# A minibinder against a DUF72 domain-containing protein

The target, from Lichenicola cladoniae: MNDRTSARGMIGLPRIGVAGWSLRRDLADRFGTGASQLARYATRFNCVEINSSFYQLHRPATYARWAEAVPDTFRFAVKMPRSITHSEAADAVLRGTRFARVAADPAPVPVAADTGGWDGLSYHRLHGNPRMYYSGYGAERLERLATRLCPASDCWIIFDNTALGEAIPDALWLSGRLSK

The starting binder, 68 residues long: MELKFASDPNTKDLIIVIAPGDNKKEALKFAAKLAKAFKKEAKKKKDVDIIAVAKPPTFKEAKKLLKR

Modelled complex:
């Protein structure tokens, strides 16, 4: 039976989103209506990386409100504050937990371009090219990236070239390209 | 409930991912509680760098962060 489960997408299709949900004004009409920026974002994307917690943690009520603003199929990735990732307390709590290794583009070394670690998750961060965090990729670079998609059943592709608002156009292009 | 984790050795970020089938409201509330617990423990250690950029770094800054 094909209903909401099949509408969530096919096994093997990646989740494509960006870091944060700030919509450039000139792109806002590419999104449906909603009570909040996040609700509008969720009309076109099915995942997001929350990066706003880098400085300080949000209260649980804030996260709960965000969860309620989006469809049940929408998923979040939460970037933990940097203080946590360098803490011995974090090491003690996370010991024995399996970690996927993030694949980066551009990659600082060739192996960094591929996913690794635990194979239950593939997580790609696309930083923009040629100027990391700033540049849009453009269709030609995105076409090449699309041919290198990971086969993992839980695959995430996150654009964080957000400094000049280029992540949204890139993510929209790739989503359209992969959904056909 | 089973959270998935991703580690980014280039930025040293830890990312907690809501797994398929999880109740996203409860998973996000758990991630927030976990982060709060880690922040409390980190204050005891003085070994953490909490300085974070308010916006994406410049190209030069990004290269420095990745070199580590």
């Amino acid at each position: 039976m094909n209903d909401r489960t099949s509408a969530r997408g096919m096994i093997g299709l990646p989740r494509i989103g960006v870091a944060g949900w700030s919509l450039r004004r000139d792109l806002a009409d590419r999104f449906g209506t909603g009570a909040s920026q996040l609700a509008r974002y969720a009309t076109r994307f099915n995942c997001v990386e929350i990066n706003s917690s880098f400085y300080q943690l949000h209260r649980p009520a804030t996260y709960a409100r965000w969860a309620e603003a989006v469809p049940d199929t929408f998923r979040f990735a939460v970037k933990m504050p940097r203080s946590i990732t360098h803490s011995e307390a974090a090491d003690a709590v996370l010991r024995g937990t399996r970690f996927a290794r993030v694949a980066a583009d551009p990659a600082p070394v060739p192996v960094a371009a591929d996913t690794g670690g635990w194979d239950g998750l593939s997580y790609h961060r696309l930083h923009g090219n040629p100027r990391m965090y700033y540049s849009g990729y453009g269709a030609e670079r995105l076409e090449r990236l699309a041919t290198r998609l990971c086969p993992a059943s839980d695959c995430w592709i996150i654009f964080d070239n957000t400094a000049l608002g280029e992540a949204i156009p890139d993510a929209l292009w790739l989503s359209g390209r992969l959904s056909k | 409930m089973e959270l998935k984790f991703a580690s980014d050795p280039n930025t040293k970020d830890l990312i907690i991912v809501i797994a398929p089938g999880d109740n996203k409201k409860e998973a996000l509330k758990f991630a927030a509680k976990l982060a709060k617990a880690f922040k409390k423990e980190a204050k005891k250690k003085k070994d953490v760098d909490i300085i974070a950029v308010a916006k994406p770094p410049t190209f030069k800054e990004a290269k420095k962060l990745l070199k580590r």

Two binder strands pair with the target's backbone, the first at A100 and V102, the second at V78 and M80, near the basic K79 and R125. The binder's first helix lies over the target's Y63, A67 and M80. Throughout, names like M80 denote target residues, while binder residues go by position.

All structures and outcomes here are computed predictions, untested by experiment. Each design modifies the baseline, the best design up to that point.

## The second strand and the first helix

The first design combines L to F at position 14, A to R at 31, A to M at 35 and D to Q at 49. The leucine pairs with M80's backbone and packs against M80 and F99. Both alanines meet M80, the one at 31 only faintly, and the aspartate grazes R82 and S83. The design is inferior by the score and has no reliable pose. Added bulk around M80 may be responsible, but no substitution is isolated.

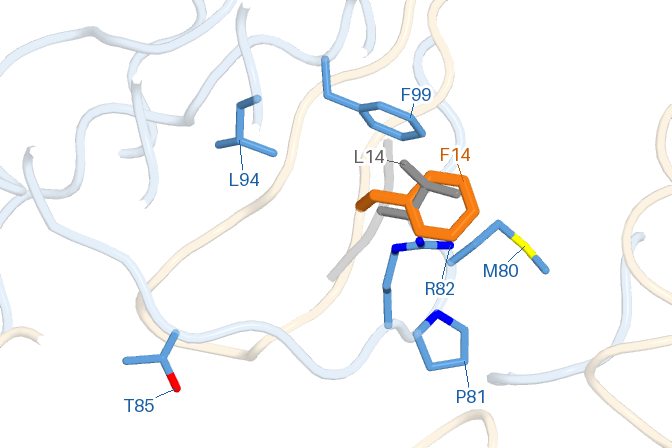
L to F at position 14 near target M80, L94 and F99, with the old side chain gray, the new one orange and target residues blue. Only one of the repeated predictions is pictured each time, with dashes for its possible hydrogen bonds; the discussion ignores those that don't recur across predictions.

Next come L to I at position 28 and F to Y at 38, both in the first helix. The leucine rests on Y63, A67 and F76, and the phenylalanine on M80. The pair is predicted to weaken binding, and the binder cannot be placed with confidence. Either early branching at 28 or a hydroxyl at 38 could suit these nonpolar surroundings poorly.

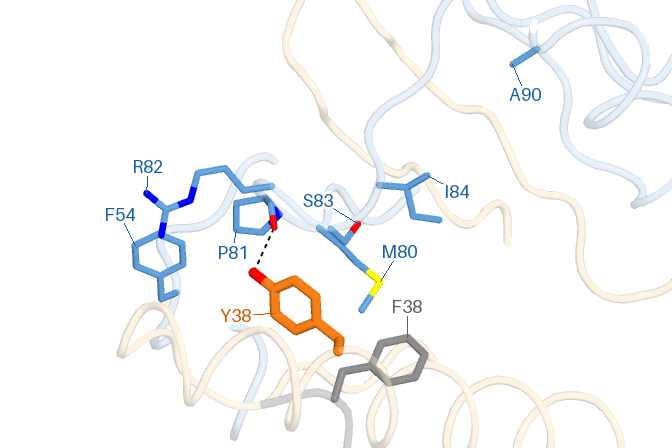
F to Y at position 38, with target M80, P81, R82 and I84.

Another design makes D to E at position 13 and A to M at 54. The aspartate forms salt bridges with K79 and R125, while the alanine has no lasting target contact. Superior by the score, this becomes the baseline. Glutamate keeps the salt bridges and methionine stays clear of the target. The longer acid may reach its partners more comfortably, though an indirect effect of methionine is possible.

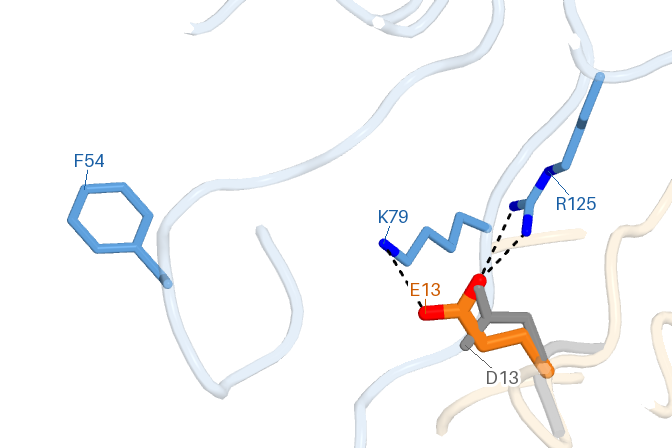
D to E at position 13, with target K79 and R125.

D to S at position 8 is paired with L to W at 14. The aspartate touches V102 and bridges to R125, and the leucine sits against M80 and F99. Predicted binding weakens sharply, leaving no dependable pose. Both aromatic replacements at 14 may be too large, although this design also gives up a salt bridge.

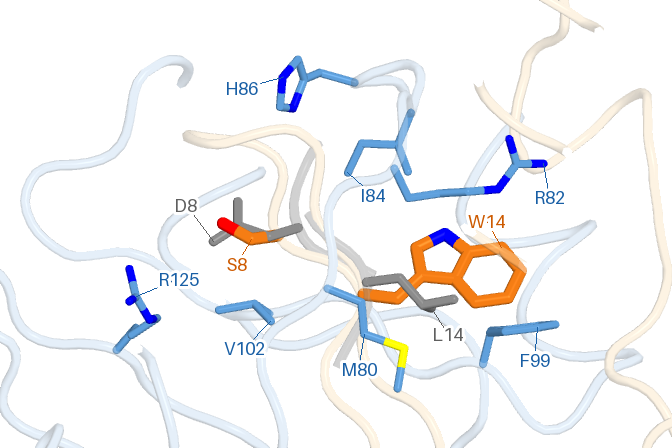
L to W at position 14 and D to S at 8, with target M80, F99, V102 and R125.

The following design has N to I at position 10, K to T at 12, K to F at 24 and L to F at 28. The asparagine touches P108, and lysine 12 brushes I84 and H86. Lysine 24 lies along A67 and V70 and bridges to D72, while the leucine meets Y63 and F76. By the score, it is inferior. Isoleucine adds A104, and threonine meets T85 and H86. The pose shifts, with phenylalanine 24 on Y63 and F76, and phenylalanine 28 on L57, Y63, V78 and M80. The new packing probably cannot repay the lost salt bridge and position 17's lost contacts with L121 and Y123.

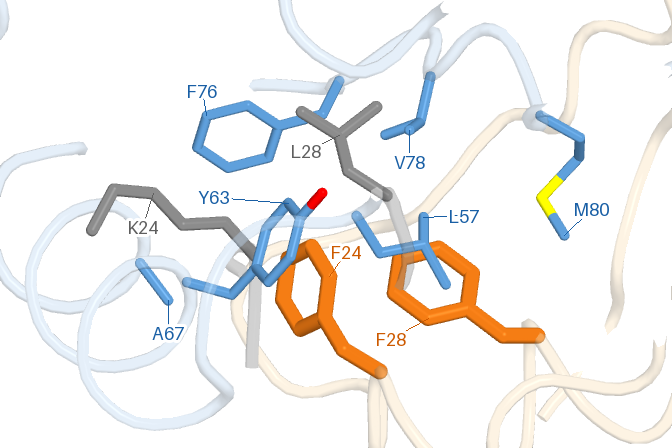
K to F at position 24 and L to F at 28, the old binder overlaid on the new pose, with target L57, Y63, F76 and M80.

I to G at position 16 comes with D to P at 49. The isoleucine pairs with V78's backbone and packs against M80; the aspartate now touches H86 and hydrogen-bonds to S87. This design is far inferior by the score, and its placement is uncertain. Glycine may loosen the strand, and proline cannot reproduce aspartate's side-chain hydrogen bonding.

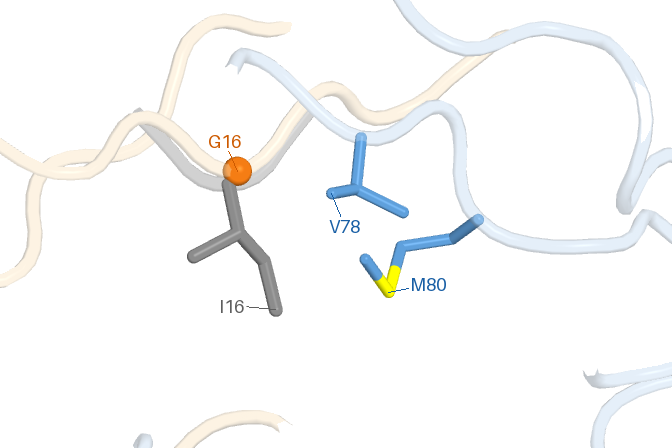
I to G at position 16, with target V78 and M80.

## The two strands and their surroundings

S to V at position 7 is joined by F to I at 38. The serine hydrogen-bonds to H86 and pairs with the backbone at A100 and V102, and the phenylalanine rests on I84. The substitutions are predicted to strengthen binding and are carried forward. Valine keeps the pairing and trades H86 for L94, while isoleucine touches both M80 and I84. Better nonpolar packing at either position could explain the gain.

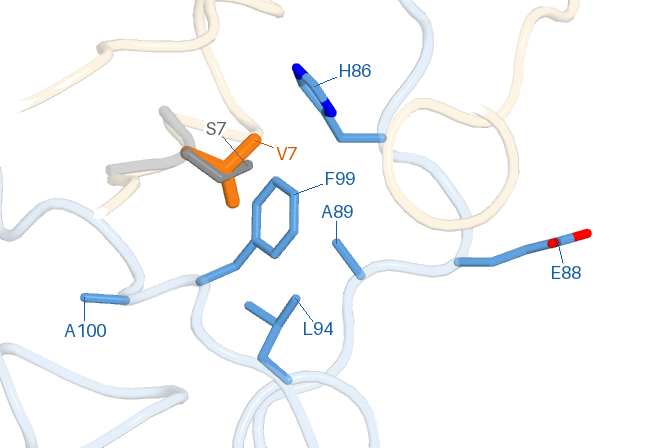
S to V at position 7, with target H86, L94, F99 and A100.

The next substitutions are V to L at position 17, where valine nestles against L121, Y123 and W156, and A to V at 32, where alanine faces Y63. The result is far inferior by the score. Leucine exchanges L121 for A77, valine 32 stays on Y63, and position 18 loses its backbone pairing with F76. The extra bulk may push the strand out of place.

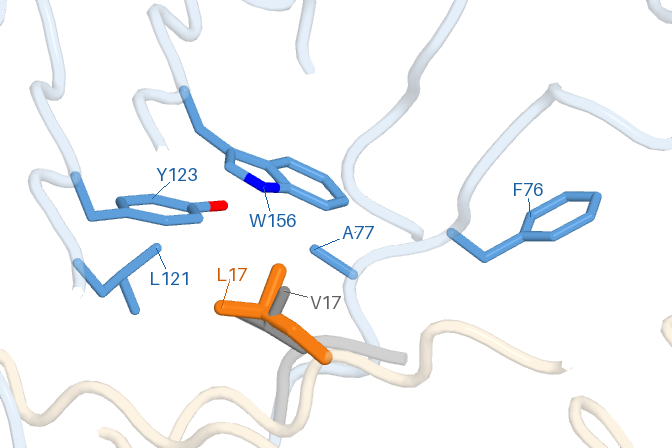
V to L at position 17, with target A77, L121, Y123 and W156.

One design combines L to Y at position 3, F to Y at 5, K to T at 12 and I to T at 50. The leucine's backbone bonds to R98. The phenylalanine pairs with R98 and A100 and packs against F99, the lysine skims the loop around S83, and the isoleucine touches I84. Binding is predicted to weaken greatly, and no trustworthy pose emerges. Hydroxyls at the nonpolar contacts of 5 and 50 are possible causes.

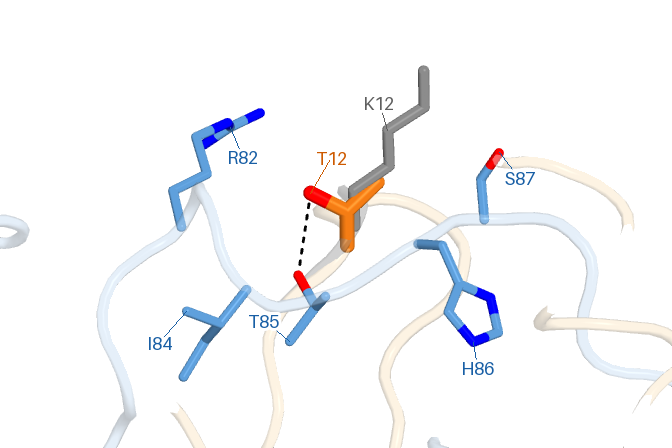
K to T at position 12, with target R82, I84, T85 and H86.

K to T at position 4 accompanies N to G at 10. The lysine touches W118 and L121, bonds to G120's backbone and bridges to D154; the asparagine rests on P108. The design is about level by the score, so the baseline stands. Threonine retains only W118, and glycine hardly reaches P108. The lost contacts may matter little, or be offset by position 15's new packing against A77 and R125.

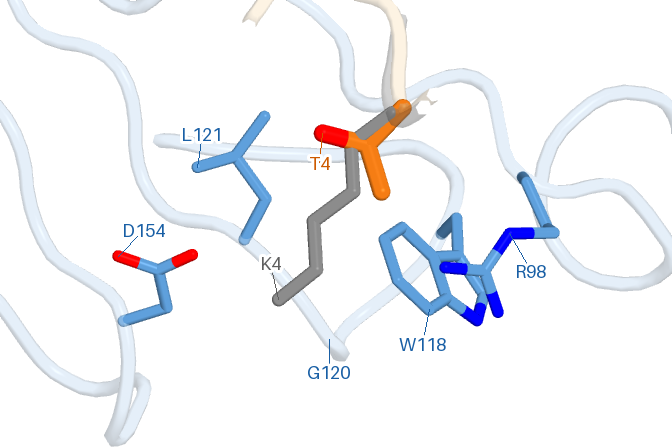
K to T at position 4, with target W118, G120, L121 and D154.

F to Y at position 5 returns, now with K to N at 39. The phenylalanine lies against F99, and the lysine only grazes Y55 and P81. Predicted binding is much weaker. Tyrosine keeps F99 and the A100 pairing but loses the backbone bond to R98, while asparagine meets I84. Both designs with this tyrosine fare badly, which casts suspicion on its hydroxyl without isolating it.

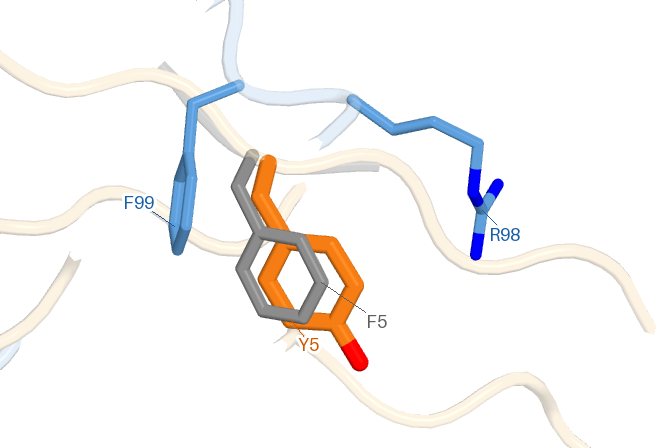
F to Y at position 5, with target R98 and F99.

## The F76 strand and the adjoining helix

A to P at position 19 alters a loop residue that scarcely touches R75. Predicted binding is essentially unchanged, and the substitution is not kept. Proline makes equally little contact, suggesting that this loop tolerates its ring.

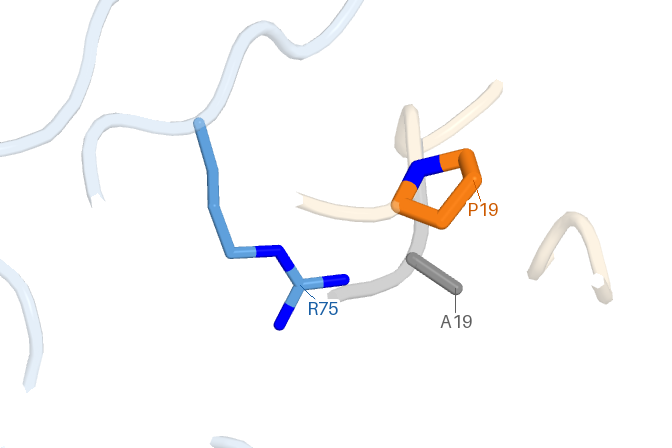
A to P at position 19, with target R75.

I to F at position 16 replaces the isoleucine that pairs with V78 and packs against M80. This single substitution is superior by the score and enters the baseline. Phenylalanine keeps the pairing but loses steady contact with M80, so its own contacts do not explain the gain. It may seat the strand better, since position 15 gains A77 and positions 18 and 20 gain R75.

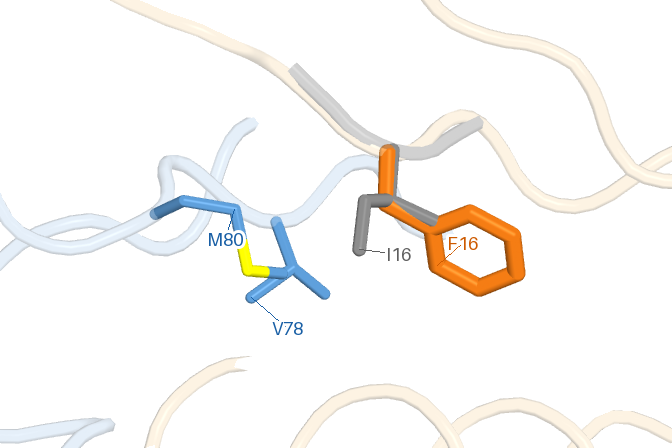
I to F at position 16, with target V78 and M80.

A to S at position 19 comes with L to V at 28. The alanine's backbone now bonds to R75, and the leucine packs against Y63 and F76. By the score, the design is far inferior. Serine loses the R75 bond, while valine keeps leucine's partners and adds A67. Farther off, position 5 loses its pairing with R98. Isoleucine, phenylalanine and valine at 28 all occur in inferior designs, so leucine's shape may fit best, though none is tested alone.

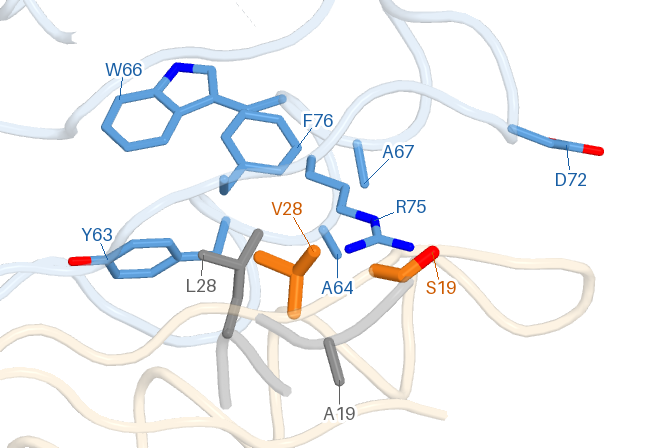
L to V at position 28 and A to S at 19, with target Y63, A67, R75 and F76.

Another design brings together I to F at position 15, K to I at 29, A to Q at 35 and K to V at 39. The isoleucine packs against A77, Y123 and R125, and the alanine against P81. Lysine 29 grazes P60 and Y63, and lysine 39 grazes Y55 and P81. The combination is predicted to strengthen binding and becomes the baseline. Phenylalanine lies against E49, V78, K79 and R125, isoleucine meets A64, and valine meets L57 and P81. Glutamine packs among L57, Y63, M80 and P81 and hydrogen-bonds to Y63 and K79's backbone, polar contacts that the earlier methionine is ill-equipped to make. The helix probably fits more closely, but credit cannot be divided among the substitutions.

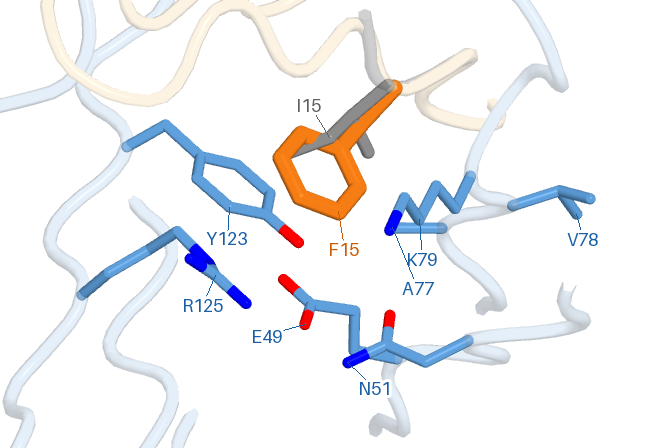
I to F at position 15, with target E49, V78, K79 and R125.

## What the target wants

That last design is the best overall, far superior to the start by the score and with a confidently predicted interface: MELKFAVDPNTKELFFVIAPGDNKKEALIFAAKLQKAIVKEAKKKKDVDIIAVMKPPTFKEAKKLLKR

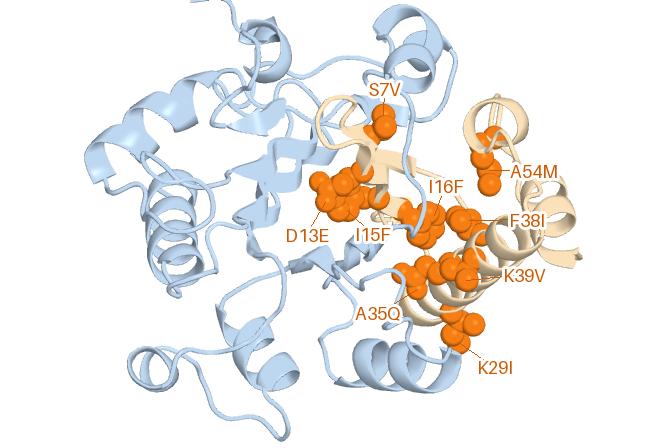
The final complex, with the target pale blue, the binder pale orange and side chains that differ from the start as orange spheres.

The predictions favor backbone pairing on both strands: positions 5 and 7 with the target's R98, A100 and V102, and positions 12, 14, 16 and 18 with I84, M80, V78 and F76. The preferred strand side chains are phenylalanine at 5, 15 and 16, valine at 7 and 17, leucine at 14, and glutamate at 13 facing K79 and R125. Only the gain at 16 is shown by a lone substitution.

On the helix, they favor lysine at 24 beside D72, leucine at 28 over Y63 and F76, hydrogen-bonding glutamine at 35, and branched nonpolar residues at 29, 38 and 39. Positions 4 and 10 appear tolerant, and 19 accepts proline.

Judging from combined substitutions, the predictions argue against extra bulk at 14 or 17, glycine at 16, tyrosine at 5 and replacing the leucine at 28.